Student: The target is a carboxymuconolactone decarboxylase-like domain-containing protein from Mycosphaerellales: MTDRLPPVKREDLPLSEQGSFDSLADLAGNLFGPPEQSPFVYRRASDDAFVGPFPLFLAAPEAGEHSMALFGKIGAIPGLPPDAREVAILTVGAHYQAAYELYAHVNVAKKKVEMAEEIVDAIARGEKPEVMNEECDVAYEAAKYLVGTPGPLPKELWERSMKVFGKQGTVVLVHYVGAYAYTCIMLNAMDCPVPEDE

The starting nanobody, numbered sequentially, is: EVQLVESGGGLVQAGGSLRLSCAASGFILSESITTWYRQAPGKEREWVAAISRDGSTYYADSVKGRFTISRDNSKNTVYLQMNSLKPEDTAVYYCNVEEGGGFFYADLYWGQGTQVTVSS

All structures and binding changes here are computed predictions, not measurements.

Would Tyr58Met + Gly100Leu + Gly101Tyr hurt the binder's grip? Tyr58 in CDR2 touches target Pro78 and Gln168, and both CDR3 glycines graze target Asn30 and Leu31.

Tutor: Yes, predicted binding weakens, and no reliable pose emerges. Bulky side chains may crowd the loop. The start remains our reference.

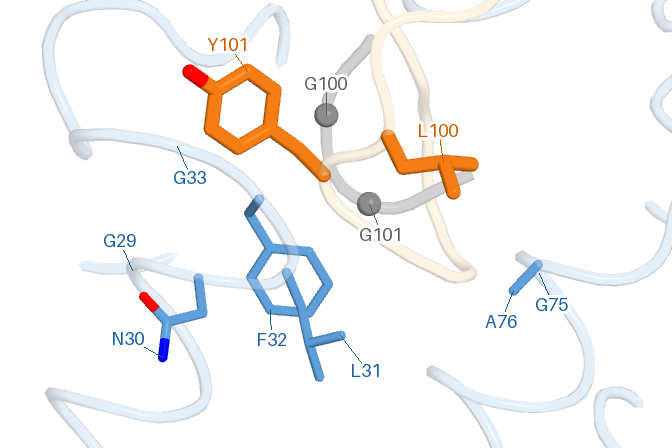
Gly100Leu and Gly101Tyr near target Asn30 and Leu31, with old side chains gray, new ones orange and target residues blue. Each close-up shows one of several predicted models, with close polar atoms joined by dashes; the text goes by what most predictions agree on, which may be fewer bonds.

Student: Does Tyr58Val + Tyr105Phe reduce affinity? Tyr105 in CDR3 hydrogen-bonds to the target's Phe32 backbone and touches its Phe32, Ser38, Pro39, Val108 and Lys112.

Tutor: No, predicted affinity increases, making this the reference. Phe105 loses the hydrogen bond but keeps the packing and adds target Phe40, while Val58 retains the tyrosine's partners. The largely nonpolar site may suit a plain ring, though either change could be responsible.

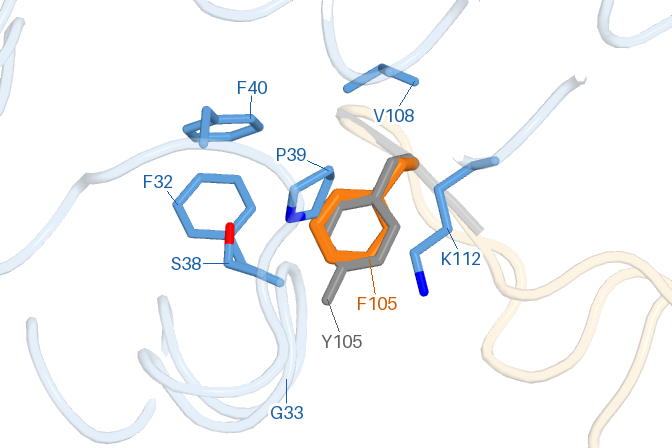
Tyr105Phe among target Phe32, Pro39, Phe40 and Val108.

Student: Is Asp107Arg + Leu108Glu harmful or helpful? In CDR3, Asp107 forms a salt bridge with target Lys112, and Leu108 rests against target Pro82 and Val113.

Tutor: Very harmful, by prediction. Arg107 pairs with target Glu114 instead, and Glu108 loses target Val113. The new bridge probably cannot repay losing the old one and putting charge on a greasy patch.

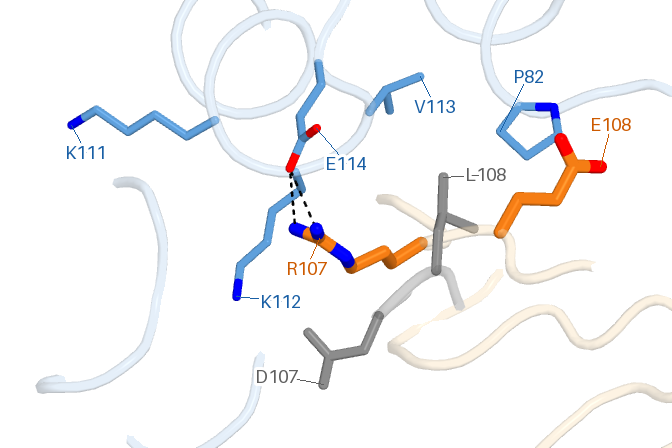
Asp107Arg and Leu108Glu near target Pro82, Lys112 and Glu114.

Student: Would Ile33Leu + Gly102Ala + Phe104His loosen the grip? Ile33 in CDR1 touches target Ala76 and Pro78. In CDR3, Gly102 skims target Arg85 and Tyr176, and Phe104 meets target Phe32, Met68, Phe71 and Tyr180.

Tutor: Yes, predicted binding falls sharply, with no dependable pose. Polar histidine may suit that hydrophobic cluster poorly, but the changes cannot be separated.

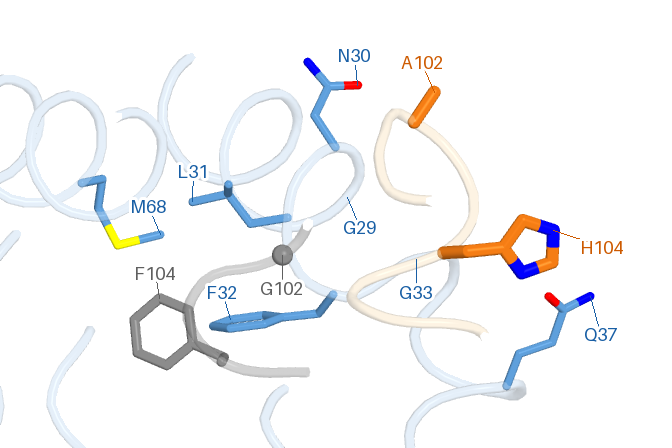
Gly102Ala and Phe104His overlaid on the reference pose near target Leu31, Phe32 and Met68.

Student: Does Phe104Trp + Leu108Trp reduce affinity? Both enlarge residues on those nonpolar patches.

Tutor: Yes, modelled affinity decreases. Trp104 loses target Met68, Trp108 adds target Lys112, and binder Trp47 and Ser52 lose contacts with target Pro81 and Pro78, respectively. The combined bulk may shift the binder.

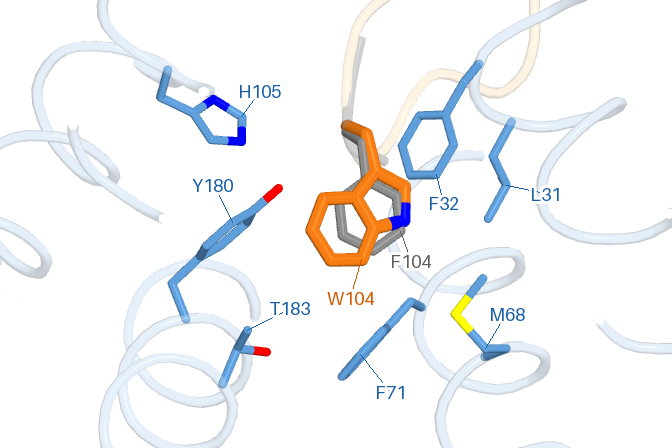
Phe104Trp among target Phe32, Met68, Phe71 and Tyr180.

Student: Is Ser52Trp + Gly101Ala harmful or helpful? Ser52 in CDR2 touches target Pro78, while Gly101 brushes target Gly72, Gly75 and Ala76.

Tutor: The prediction is strongly harmful. Trp52 spreads across target Ile77, Pro78 and Gly79, but binder Val58 loses that proline, and Ala101 only grazes target Leu31. The large ring may displace its neighbors.

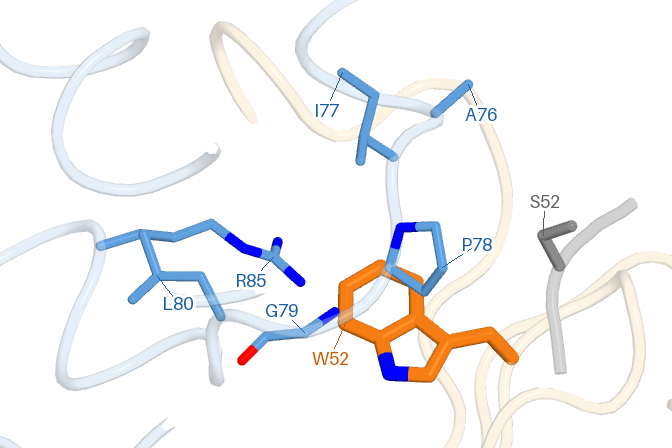
Ser52Trp beside target Ile77, Pro78 and Gly79.

Student: Would Phe104Ala + Asp107Tyr hurt? These replace the ring in the hydrophobic cluster and the partner of target Lys112.

Tutor: Yes, computed binding weakens greatly. Ala104 reaches only target Leu31 and Phe32, and Tyr107 trades the salt bridge for target Gly33 and Pro34. Binder Phe105 also loses much of its packing, suggesting the loop moves without these anchors.

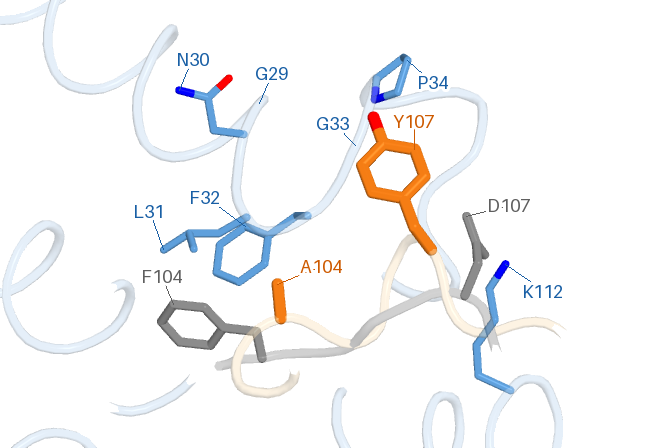
Phe104Ala and Asp107Tyr near target Phe32, Pro34 and Lys112.

Student: Does Phe103Gly + Phe105Arg reduce affinity? Phe103 in CDR3 nestles among target Phe71, Ile74, Tyr176, Ala179 and Tyr180, and Phe105 lies against target Phe32 and Phe40.

Tutor: Yes, predicted affinity drops steeply, and the pose is uncertain. Glycine presumably empties one pocket while arginine brings charge into the other.

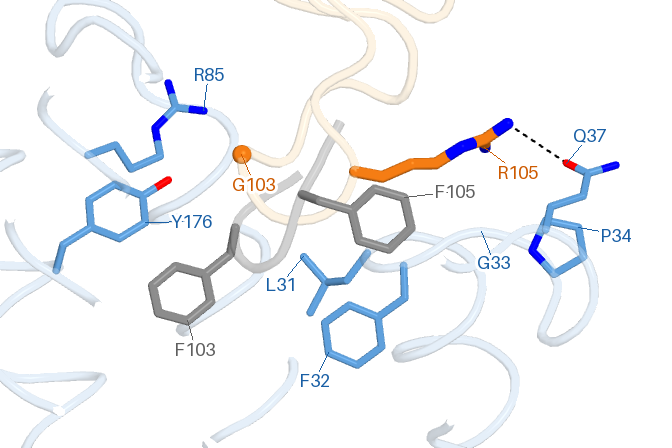
Phe103Gly and Phe105Arg with target Phe32, Arg85 and Tyr176.

Student: Is Glu98Asp + Phe105Arg harmful or helpful? Besides replacing that ring, it shortens CDR3's Glu98, which touches target Pro82 and pairs with target Arg85.

Tutor: Very harmful in the model, with no trustworthy pose. Aspartate may fall short of its partner, and arginine at 105 is again suspect beside target Lys112.

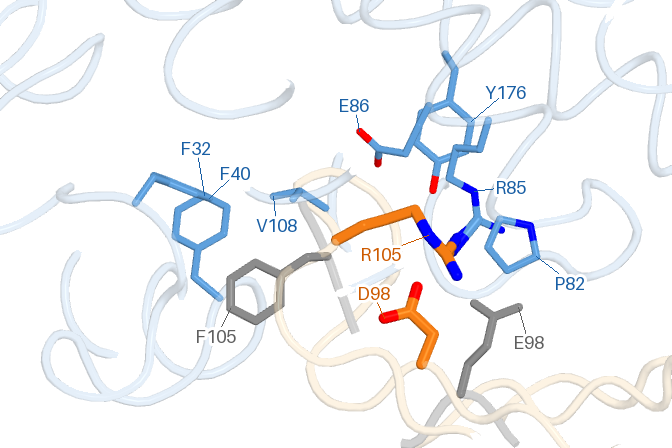
Glu98Asp and Phe105Arg with target Phe32, Phe40 and Arg85.

Student: Would Val58Leu + Glu98Tyr + Gly102Ile weaken the grip? Val58 touches target Pro78 and Gln168, Glu98 holds target Arg85, and Gly102 makes only glancing contact.

Tutor: Yes, severely, by prediction, and the binder finds no convincing placement. Tyrosine cannot supply the salt bridge, which is one plausible cause.

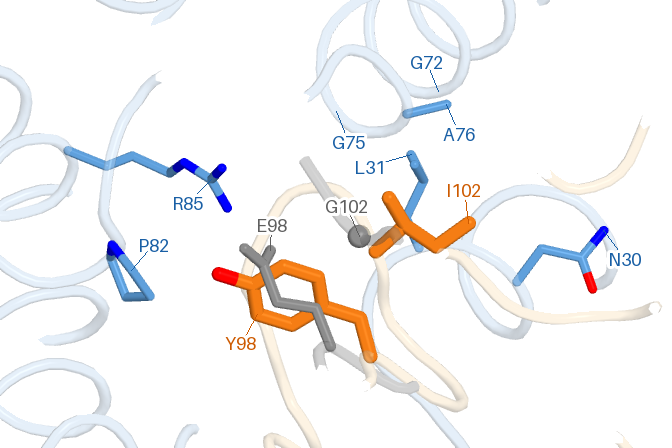
Glu98Tyr and Gly102Ile near target Gly75, Pro82 and Arg85.

Student: Does Ser56Val + Gly101Ser reduce affinity? Ser56 in CDR2 has no consistent partner, and Gly101 just brushes the target around Gly75.

Tutor: No, predicted affinity increases, and this becomes the reference. Ser101 touches target Leu31 and hydrogen-bonds to its backbone, while Val56 grazes target Pro78 and Gln168. A small hydroxyl may steady the loop, though valine could contribute too.

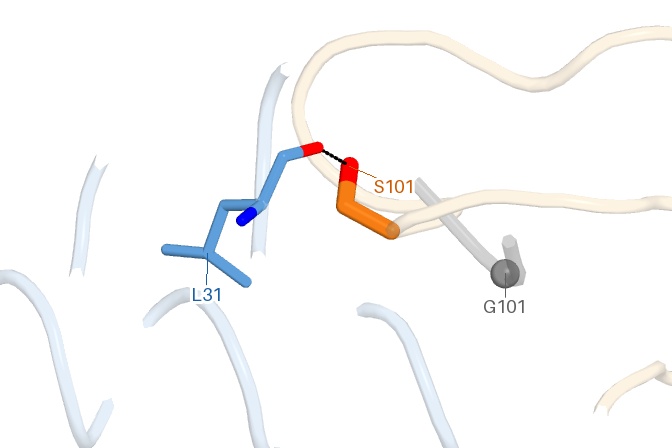
Gly101Ser beside target Leu31, with the earlier binder overlaid on the new pose.

Student: Is Glu98Asp + Gly102Met harmful or helpful? Glu98 pairs with target Arg85, and Gly102's backbone now hydrogen-bonds to target Arg85 and Tyr176.

Tutor: The prediction is very harmful, without a credible pose. Both changes could disturb the bonding around that arginine, so keeping the charge may not suffice.

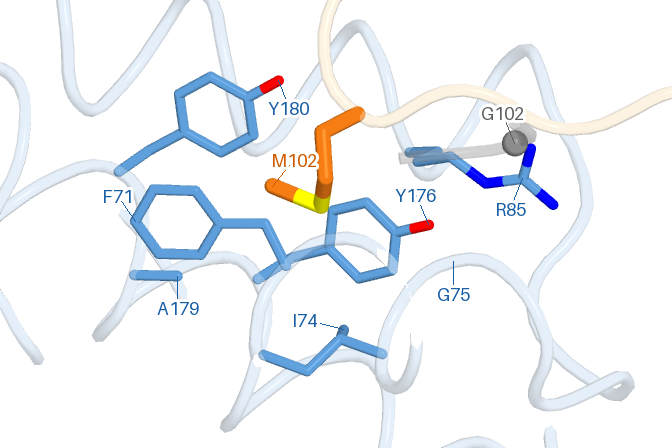
Gly102Met overlaid on the reference pose near target Gly75, Arg85 and Tyr176.

Student: Would Val56Asp + Val58Tyr hurt? Both valines face target Pro78 and Gln168, Val56 only loosely.

Tutor: Yes, modelled binding weakens. Asp56 has no stable contact, Tyr58 keeps the same partners, and binder Phe105 loses target Ser38. An unpaired charge may be costly, or valine may fit position 58 better.

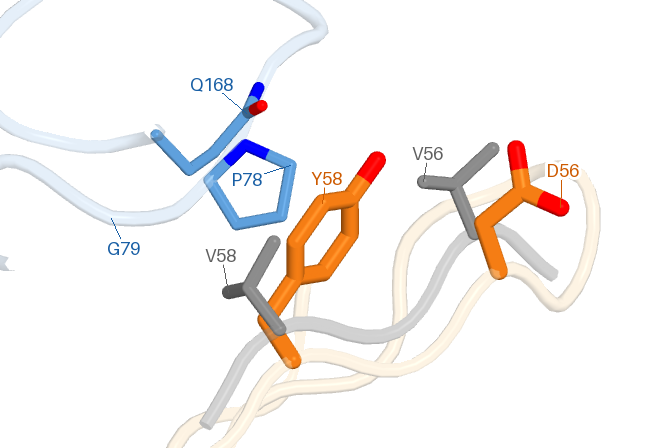
Val56Asp and Val58Tyr near target Pro78 and Gln168.

Student: Does Ala50Val + Ser52Ala + Phe103Leu reduce affinity? In CDR2, Ala50 grazes target Pro78 and Ser52 rests on it. Phe103 fills its pocket, its backbone hydrogen-bonding to target Tyr180.

Tutor: Yes, predicted affinity plunges, leaving no reliable pose. Leucine may be a poor substitute for a flat ring among aromatics, although the CDR2 changes may share the blame.

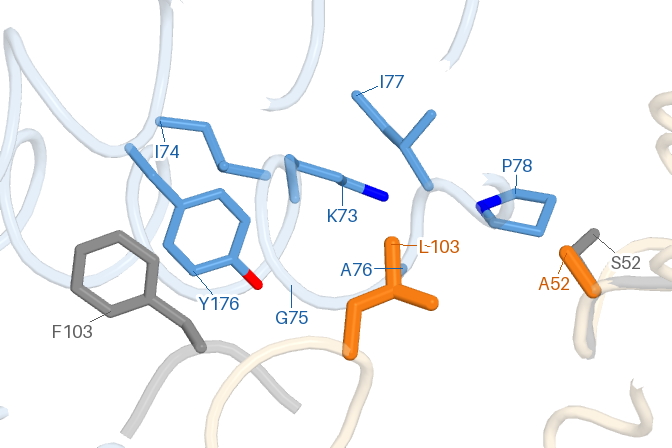
Ser52Ala and Phe103Leu overlaid on the reference pose near target Ile74, Pro78 and Tyr176.

Student: Is Ser101Val + Leu108Trp harmful or helpful? Ser101 bonds to the target's Leu31 backbone, and Leu108 touches target Pro82 and Val113.

Tutor: Strongly harmful, as computed. Val101 loses that bond, and binder Gly102 loses its bond to target Tyr176. Trp108 again adds target Lys112 in a poorer design, hinting that it is too large.

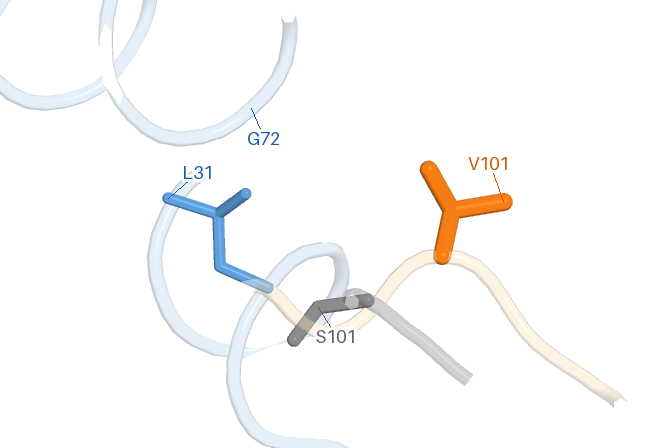
Ser101Val near target Leu31 and Gly72.

Student: Would Glu98Trp + Ser101Met hurt the grip? These replace the partners of target Arg85 and Leu31.

Tutor: Yes, predicted binding is much weaker, and the pose is unresolved. Neither replacement can reproduce the original polar bond, and both add bulk.

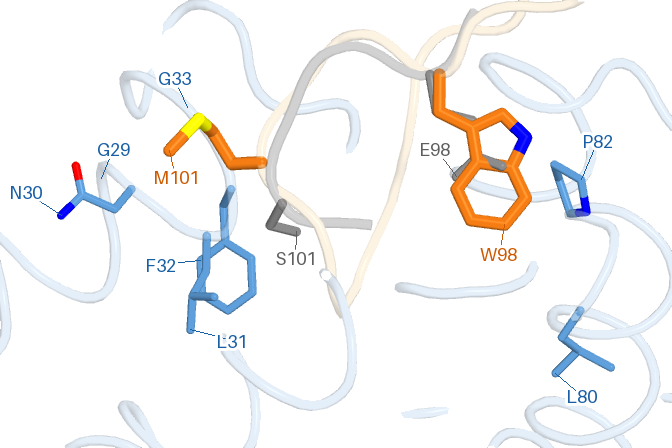
Glu98Trp and Ser101Met near target Leu31 and Pro82.

Student: Does Leu29Phe + Gly102Gln + Phe104Trp reduce affinity? Leu29 in CDR1 has no lasting contact. Gly102's backbone bonds to target Arg85 and Tyr176, and Phe104 touches target Leu31, Phe32, Met68 and Phe71.

Tutor: No, predicted affinity increases, giving a new reference. Gln102 keeps those bonds and adds packing against target Gly75, so glycine is not required. Trp104 contacts target Phe32, Met68 and Phe71, while Phe29 stays off the interface. No single change earns the credit, but the earlier loss with Trp104 may have come from Trp108.

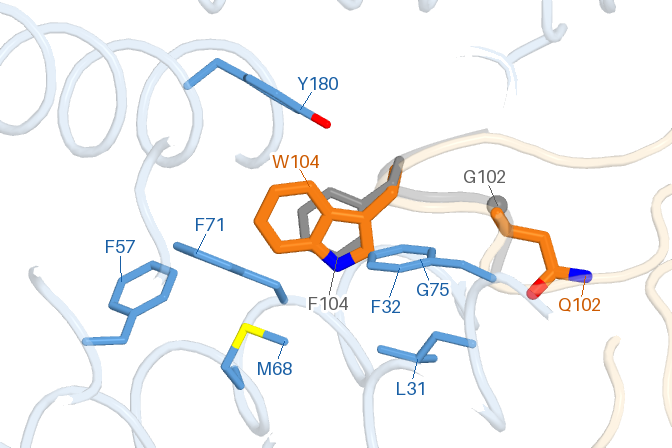
Gly102Gln and Phe104Trp among target Phe32, Met68, Phe71 and Gly75.

Student: Is Val56Asp + Phe103Pro harmful or helpful? Val56 skims target Pro78, and Phe103 occupies the pocket by target Phe71, Tyr176 and Tyr180.

Tutor: Very harmful, by prediction. Asp56 still skims the proline, but Pro103 retains only target Tyr176, and binder Gln102 loses its bond to target Arg85. Proline lacks both an aromatic ring and a backbone NH, so it probably underfills the pocket and distorts the loop.

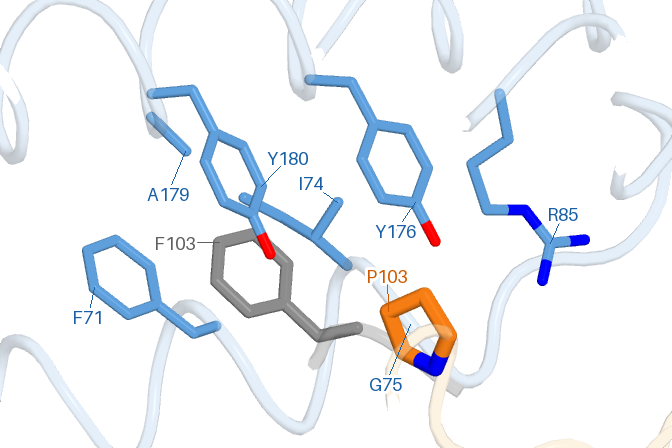
Phe103Pro among target Phe71, Ile74, Tyr176 and Tyr180.

Student: Which design is best overall?

Tutor: The one carrying Leu29Phe + Ser56Val + Tyr58Val + Gly101Ser + Gly102Gln + Phe104Trp + Tyr105Phe. It is predicted to bind far better than the start, with a confidently modelled interface: EVQLVESGGGLVQAGGSLRLSCAASGFIFSESITTWYRQAPGKEREWVAAISRDGVTVYADSVKGRFTISRDNSKNTVYLQMNSLKPEDTAVYYCNVEEGSQFWFADLYWGQGTQVTVSS

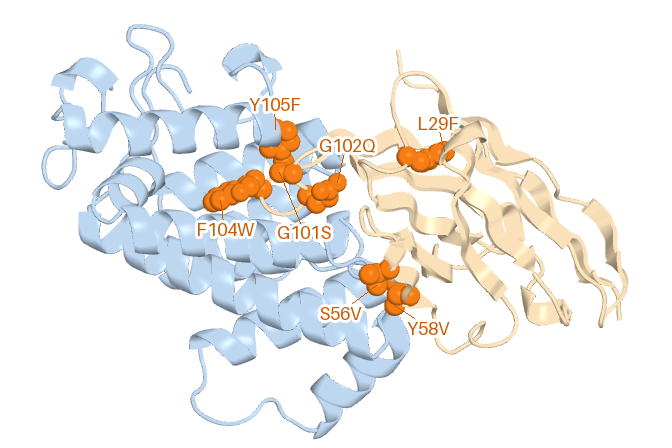
The final complex, with the target pale blue, the binder pale orange and changed side chains as orange spheres.

Student: What does this target want from a binder?

Tutor: The predictions favor a run of aromatics in CDR3: Phe103 against target Phe71, Ile74, Tyr176 and Tyr180, tryptophan or phenylalanine at 104 against target Phe32 and Met68, and Phe105 against target Phe40 and Val108. Around these, they favor Glu98 and Asp107 paired with target Arg85 and Lys112, a small polar Ser101, glutamine or glycine at 102 with its backbone bonds intact, and Leu108 on target Pro82 and Val113.

Modest side chains at binder positions 33, 52 and 58 cover target Pro78. In the final framework, Glu44 bonds to the target's Glu134 backbone, Arg45 pairs with target Asp83 and Glu135, and Trp47 meets target Phe165, though no step varies these.

The predictions disfavor losing the aromatic rings, shortening or removing the acids, putting aspartate at 56, and adding bulk at 52, 101 or 108. Since every step combines changes, each preference for a single position remains an inference.